Engineer: The target is a desulfoferrodoxin ferrous iron-binding domain-containing protein, with this sequence: MEKAYKEPTFLTDKNHIIVLEAIIGAANAAIPDSLEPFEVLVPNTSDGAAEKHLPIIETNGSHVTVKVGSNSHPMSEEHSISFVCLLTQAGEVMRVYLSPDCEPVAHFTVEKGDAPAAAYAYCNLHGFWKTEA

The starting design is an 81-residue minibinder: GIIFPLPLDEDGDESNYMTKEEIRQILKDNGITSEVIVNALYKLIQKLYEWMKEEGIKYITLRLYPPDSNLLRALLEAEKQ

Predicted structure:
């Protein structure tokens, strides 16, 4: 079975202040492990609590809701979910930026015949988190 | 987000690489004037060009996620360190 999508590649500096997406024109090129002062953001590698950070994907028809954590993540200026991404099976990457005034929840609409493939959440203290659909 | 296009021409000539001045201008046009960020991106971009040459990759596009006000404040604090 051929995948219809390419996962996004994210880079960050050691203090997680600069977050970049790299869009690379080659399907199977492996980005180098060390690009100091940057490194590849690998999801699910932080010491944060999984129950607060792993996205929960809920689908109702064309509507997809992504909630950050089975145990809702805090939302404050010092500690919050900065953005949520949804990757679809057809290869769309949709992003919702959140502020500390928001609930840690994002809502998406997918095209007919498409479906979620993965969801991502970025915590400003605990890094990048991914759940496969 | 802020876009940094990195095409590599057929010759791979370094004179065609994105310059530090171009990075600075793109950031400035988007409200970012930190030389620490300029230098960090420049170093990354130089390494990406070398990797592109090694792998035969013709283009990479970098998209910088814009910091919210908290990330911008944290950036200013980090520059003081």
């Amino acid at each position: 079975m051929e995948k219809a999508y390419k996962e996004p590649t994210f880079l960050t500096d050691k203090n997680h202040i600069i977050v970049l997406e790299a869009i690379i024109g080659a399907a199977n090129a492996a980005i180098p492990d060390s690009l100091e002062p940057f490194e590849v953001l690998v999801p699910n590698t932080s010491d944060g609590a999984a129950e607060k950070h792993l996205p929960i994907i809920e689908t109702n028809g064309s509507h997809v809701t992504v909630k950050v954590g089975s145990n809702s993540h805090p939302m404050s200026e010092e500690h919050s979910i900065s953005f949520v991404c949804l990757l679809t099976q057809a290869g769309e990457v949709m992003r919702v930026y959140l502020s500390p005034d928001c609930e840690p929840v994002a809502h998406f609409t997918v095209e007919k015949g498409d479906a979620p493939a993965a969801a991502y959440a970025y915590c400003n203290l605990h890094g990048f988190w991914k759940t496969e659909a | 987000g802020i876009i940094f296009p990195l095409p590599l021409d057929e010759d791979g000539d370094e004179s065609n690489y994105m310059t530090k001045e171009e990075i600075r201008q793109i950031l400035k046009d988007n409200g970012i004037t930190s030389e620490v960020i300029v230098n960090a991106l420049y170093k990354l971009i130089q390494k990406l060009y070398e990797w592109m040459k090694e792998e035969g990759i013709k283009y990479i596009t970098l998209r910088l996620y814009p910091p919210d006000s908290n990330l911008l404040r944290a950036l200013l604090e980090a520059e003081k360190q």

How does it sit on the target?

Analyst: All the structures and outcomes here are computed, and none is confirmed by experiment. The binder's second helix lays L41, L44, L48 and W51 against a hydrophobic surface that includes target L20, I24, I31, L35 and F38. Its second strand and the following loop pair with the target through backbone hydrogen bonds, from binder Y59, T61, R63 and Y65 to target G25, I23, E21 and V19. Its third helix touches target I17 and E77.

Engineer: R63→P: good idea or bad idea for binding?

Analyst: Bad idea; predicted binding drops sharply. In the parent, meaning the best design so far, binder R63 pairs its backbone with target E21. The variant has no reliable pose, but proline lacks an amide hydrogen and fits strands poorly, so it probably disrupts that pairing.

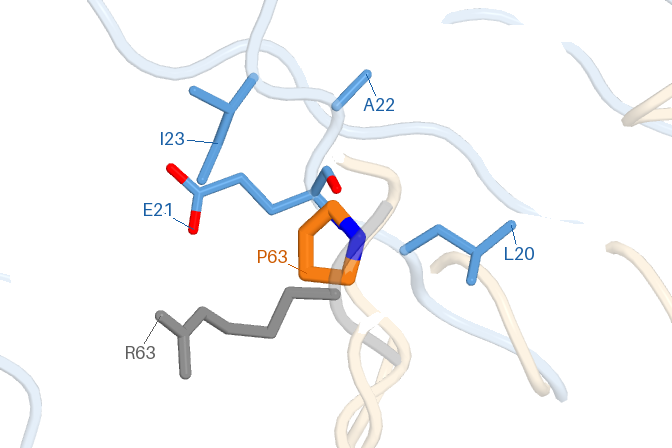
R63→P overlaid on the parent's pose, with the old side chain gray, the new one orange, and target L20, E21, A22 and I23 blue. These views use one predicted model apiece and draw its polar contacts as dashes; the text follows the consensus of the predictions, so the two can differ.

Engineer: Do I60→Y and L75→W together give stronger binding than the parent's?

Analyst: No, modelled binding is far weaker. Binder I60 rests on target I24 and binder L75 on target I17, and the variant cannot be placed with confidence. The larger rings may not fit, though either substitution could be responsible.

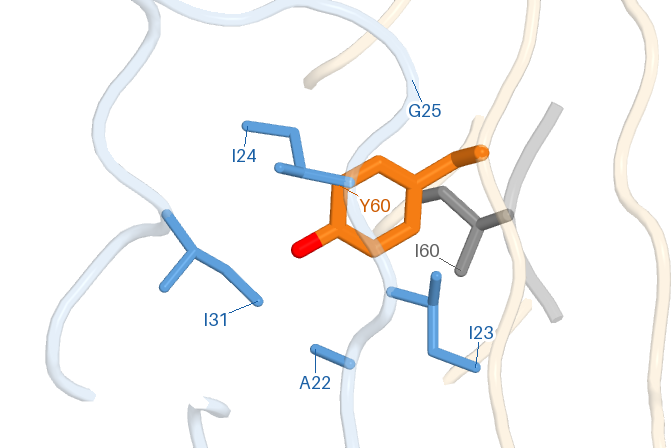
I60→Y beside target A22, I23, I24, G25 and I31.

Engineer: With A40→L and D68→N, is binding tightened or loosened?

Analyst: Tightened, by the look of the prediction, and this design becomes the parent. In the second helix, binder A40 touches only target F38, while leucine also reaches D13, I17 and I18. In the loop, binder D68 has no steady contact, while asparagine makes a backbone hydrogen bond with target I17. Fuller packing and a better anchored loop could both help, despite a lost hydrogen bond from binder W51 to target A30.

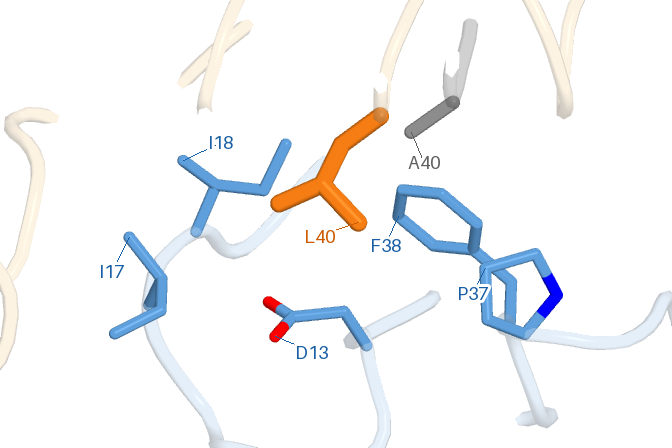
A40→L among target D13, I17, I18, P37 and F38.

Engineer: Is Y59→S a good idea or a bad one?

Analyst: Neither, really. Predicted binding holds steady, and the parent stays. Both residues pair with target G25 through the backbone, which suggests the ring is dispensable at this end of the strand.

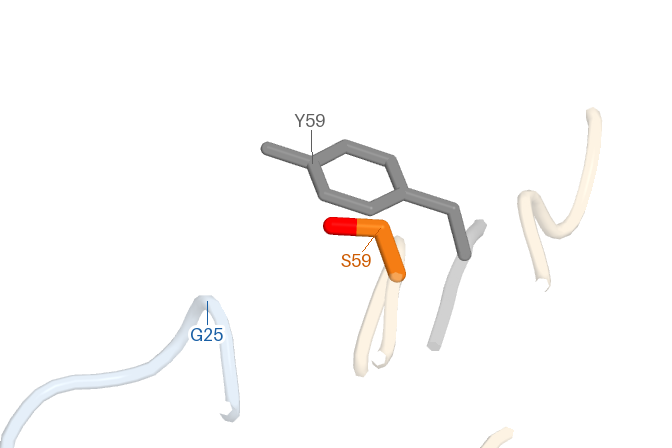
Y59→S next to target G25.

Engineer: Do L48→I and L75→Y strengthen binding?

Analyst: No, computed binding weakens greatly. In the parent, binder L48 lies against target L35 and binder L75 against target I17; the variant's placement is uncertain. Both designs with an aromatic at binder position 75 fare badly, but each carries another substitution, and here isoleucine may also suit the helix less well.

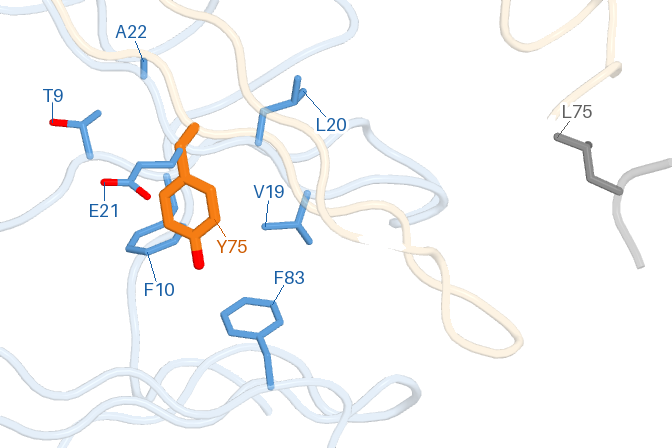
L75→Y on the parent's pose, with target F10, V19, L20, E21 and F83.

Engineer: Does T61→G tighten or loosen the hold?

Analyst: Seemingly neither, in the prediction, so threonine stays. Glycine keeps the strand's backbone hydrogen bond to target I23. Some neighboring packing disappears, while binder N68 gains a hydrogen bond to target N124. The threonine side chain appears to add little.

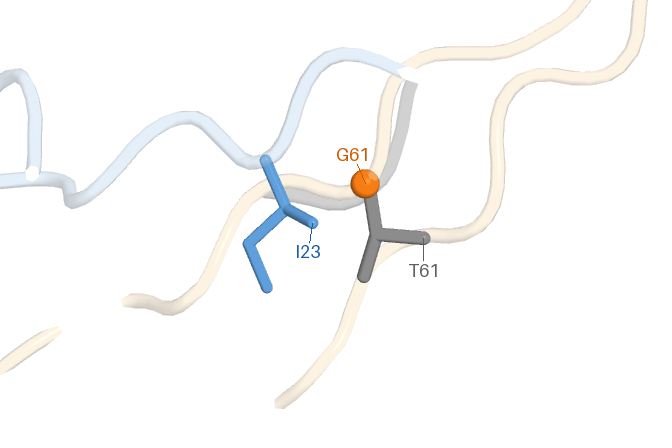
T61→G next to target I23.

Engineer: L40→V with Y65→P: good or bad for binding?

Analyst: Bad; expected binding falls steeply, and no credible pose emerges. Binder Y65 nestles among target F10, V19, F83, C85, R95 and Y97, with hydrogen bonds to E21, R95 and the V19 backbone. Proline would remove the ring, hydroxyl and amide hydrogen at once. Valine also shortens the reach of binder position 40 toward target I18 and F38, so the blame cannot be divided.

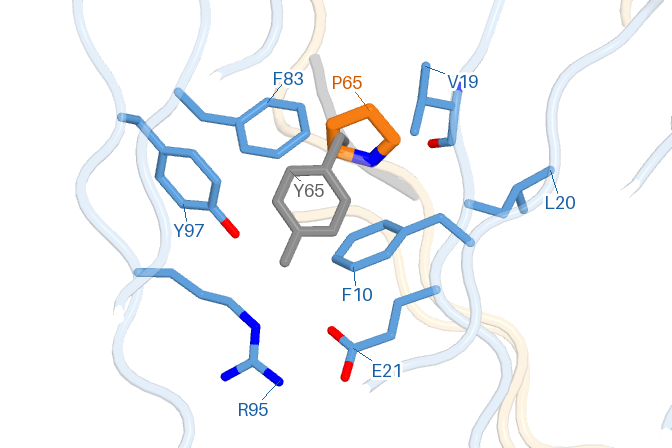
Y65→P on the parent's pose, among target F10, V19, E21, F83, R95 and Y97.

Engineer: Do L64→Q and P67→I bring stronger binding than the parent's?

Analyst: Yes, much stronger binding is predicted, and both carry forward. Binder P67 only grazes target I17 and I18, whereas isoleucine settles against target V19, S82, F83 and Y122 and hydrogen-bonds to S82 through its backbone. On the strand, binder Q64 touches target I18 and L20 just as leucine does. The loop's reach into a largely hydrophobic patch is the likelier explanation, although neither substitution is tested alone.

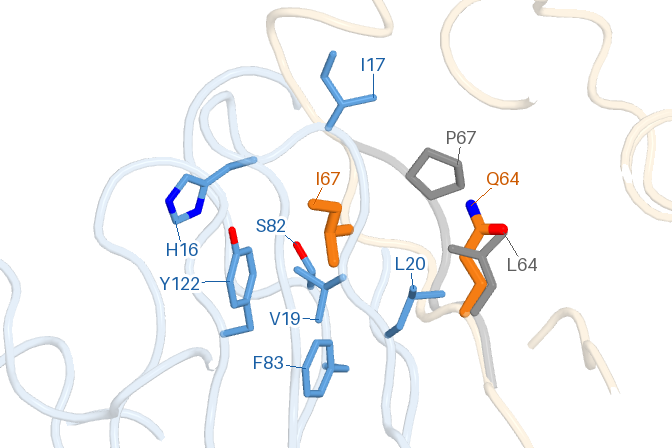
P67→I and L64→Q, with the old binder overlaid on the new pose, near target I17, V19, L20, S82, F83 and Y122.

Engineer: With Y65→R, is binding tighter or looser?

Analyst: Far looser, according to the prediction, with no dependable placement. This design isolates binder Y65. Arginine probably cannot reproduce the ring's fit against target F10, F83 and Y97, and it would bring a positive charge near target R95.

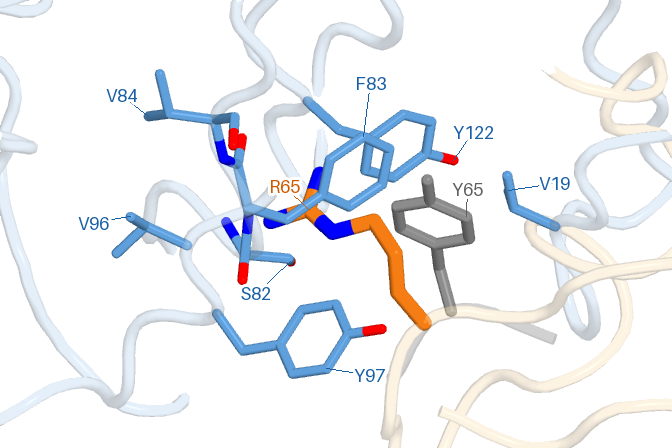
Y65→R on the parent's pose, with target V19, S82, F83, Y97 and Y122.

Engineer: Is T61→E a good move?

Analyst: No; modelled binding drops. Glutamate keeps both the backbone hydrogen bond and the packing with target I23, so the local contacts do not explain it. Farther away, binder I67 loses its hydrogen bond to target S82, which binder N68 picks up, and binder N70 lets go of target E78. Since glycine is tolerated here, the cost may come from adding glutamate rather than losing threonine.

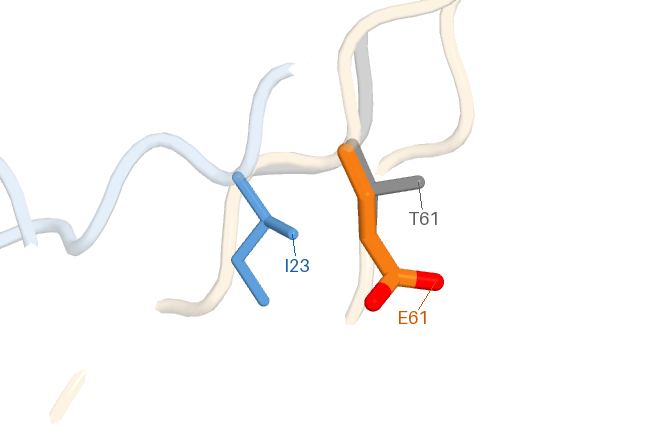
T61→E next to target I23.

Engineer: Do T61→V and L62→K improve on the parent?

Analyst: No, predicted binding is much weaker, and the pose is unresolved. In the parent these strand residues lie on target I23 and A22, respectively. Valine usually suits strands, so I suspect the charged lysine on a nonpolar contact, but the pair does not separate them.

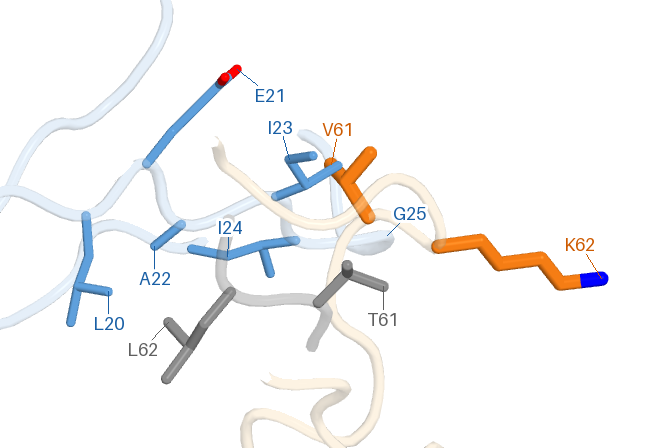
T61→V and L62→K on the parent's pose, along target L20 through G25.

Engineer: With L41→K and Y65→T, is binding tightened or loosened?

Analyst: Greatly loosened, as computed, with no trustworthy pose. Binder L41 normally covers target I18 and L20, an unwelcoming place for a charge. Threonine is probably too short to reach the aromatic neighbors and hydrogen-bond partners of binder Y65. Either change might be enough.

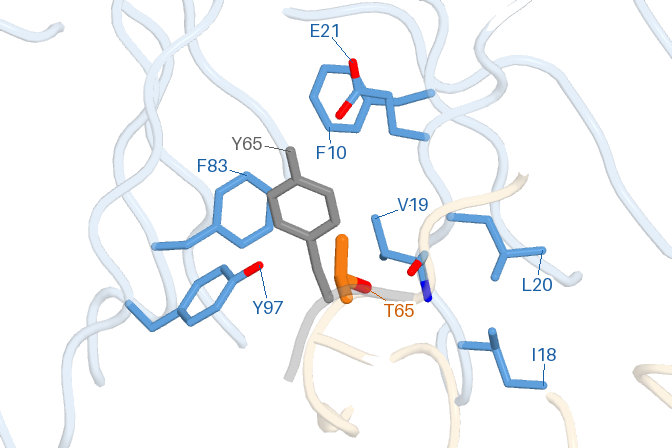
Y65→T on the parent's pose, near target F10, V19, E21, F83 and Y97.

Engineer: L71→E: good idea or bad idea?

Analyst: Good idea; predicted affinity rises, and this becomes the parent. In the third helix, binder L71 touches target N15 and I17, while glutamate keeps only N15. Binder N68 gains a hydrogen bond to target S80, though the second helix loses some packing on target I18 and L20. A polar, helix-friendly residue may suit this spot, but the contacts give no clear reason for the gain.

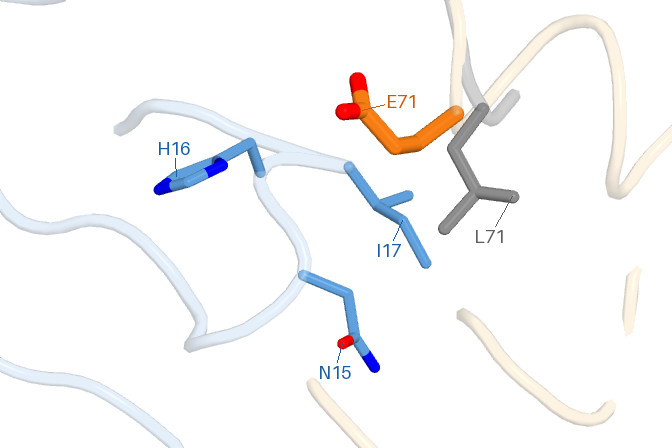
L71→E beside target N15, H16 and I17.

Engineer: Does pairing L62→N with I67→H strengthen binding?

Analyst: No, expected binding weakens severely, and the binder finds no convincing position. In the parent, binder L62 meets target A22, and binder I67 meets target I18, V19, S82, F83 and Y122. Both substitutions put more polar groups on mostly nonpolar surfaces, so both are suspects.

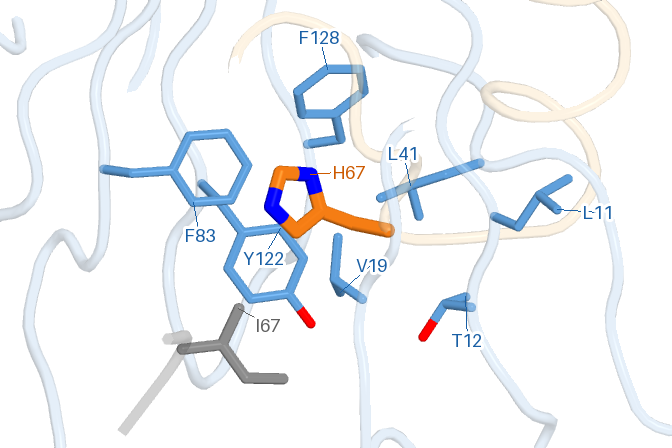
I67→H on the parent's pose, with target L11, V19, F83, Y122 and F128.

Engineer: Do I67→V and E71→G tighten or loosen binding?

Analyst: They loosen it a great deal in the prediction. Binder V67 leaves the patch around target F83 and Y122 and merely brushes I17 and I18. Binder G71 only skims target N15, H16 and I17, and binder N68 loses a hydrogen bond to target E77. Glycine may destabilize the third helix, the shorter valine may anchor the loop less well, or both.

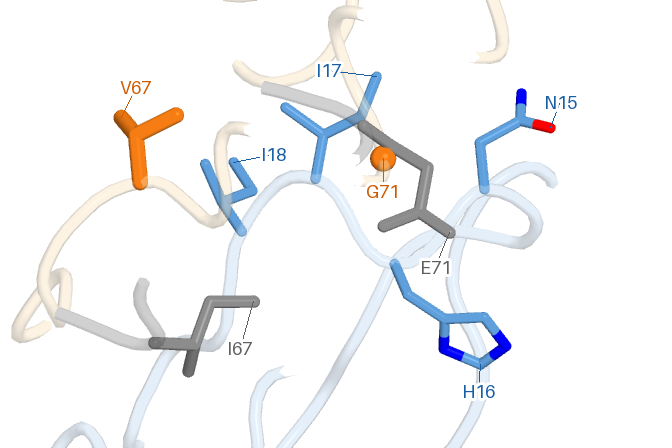
I67→V and E71→G, with the old binder overlaid on the new pose, near target N15, H16, I17 and I18.

Engineer: W51→F with I67→V: good or bad?

Analyst: Neither, really. Computed binding is about level, and the parent stays. Binder F51 keeps target A30, I31 and P32 but gives up I24 and A29. Here binder V67 holds on to target V19, S82, F83 and Y122, including the hydrogen bond to S82. Valine can therefore serve, which suggests that the loss in the preceding design comes from E71→G or from the combination.

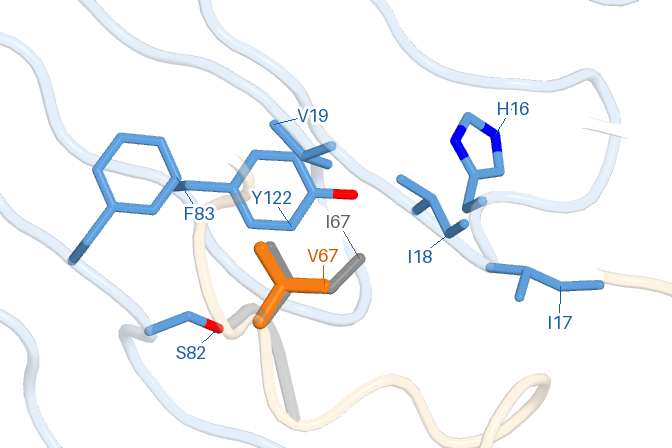
I67→V among target I18, V19, S82, F83 and Y122.

Engineer: Which design comes out best overall?

Analyst: The one carrying A40→L, L64→Q, P67→I, D68→N and L71→E. Its interface is confidently modelled, and its predicted binding is far stronger than the starting design's. Its sequence is: GIIFPLPLDEDGDESNYMTKEEIRQILKDNGITSEVIVNLLYKLIQKLYEWMKEEGIKYITLRQYPINSNELRALLEAEKQ

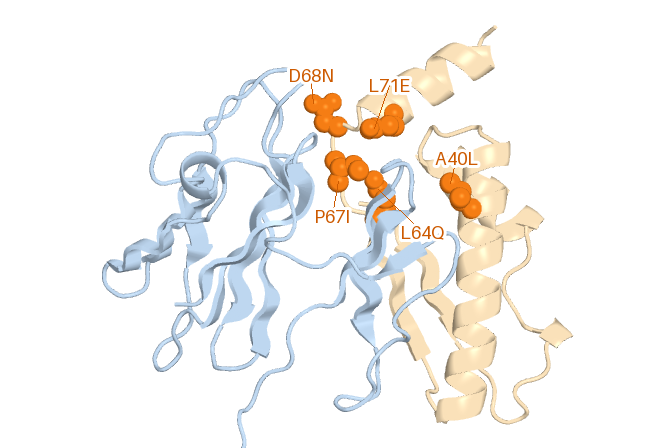
The whole final complex, with the target pale blue, the binder pale orange, and side chains that differ from the start as orange spheres.

Engineer: So what does this target want from a binder?

Analyst: The predictions favor a strand that pairs with the target backbone from V19 to G25, followed by a loop with two anchors. One is tyrosine at binder position 65, against target F10, F83, R95 and Y97. The other is a branched hydrophobic residue at binder position 67, against target V19, F83 and Y122. Around them, the favored binder has Q64, a hydrogen-bonding N68, and glutamate rather than leucine at 71.

They also favor a hydrophobic helix face, with leucines at binder positions 40, 41, 44 and 48 covering target I18, L35 and F38, and an aromatic at binder position 51 on target I31 and P32. Binder positions 59 and 61 seem to work mainly through the backbone and accept small residues.

On the binder, the clearest things to avoid are proline at 63, arginine at 65 and glutamate at 61. With less certainty, because the substitutions come in pairs, the predictions also disfavor proline or threonine at 65, polar or charged residues at 41, 62 and 67, large aromatics at 60 and 75, and glycine at 71.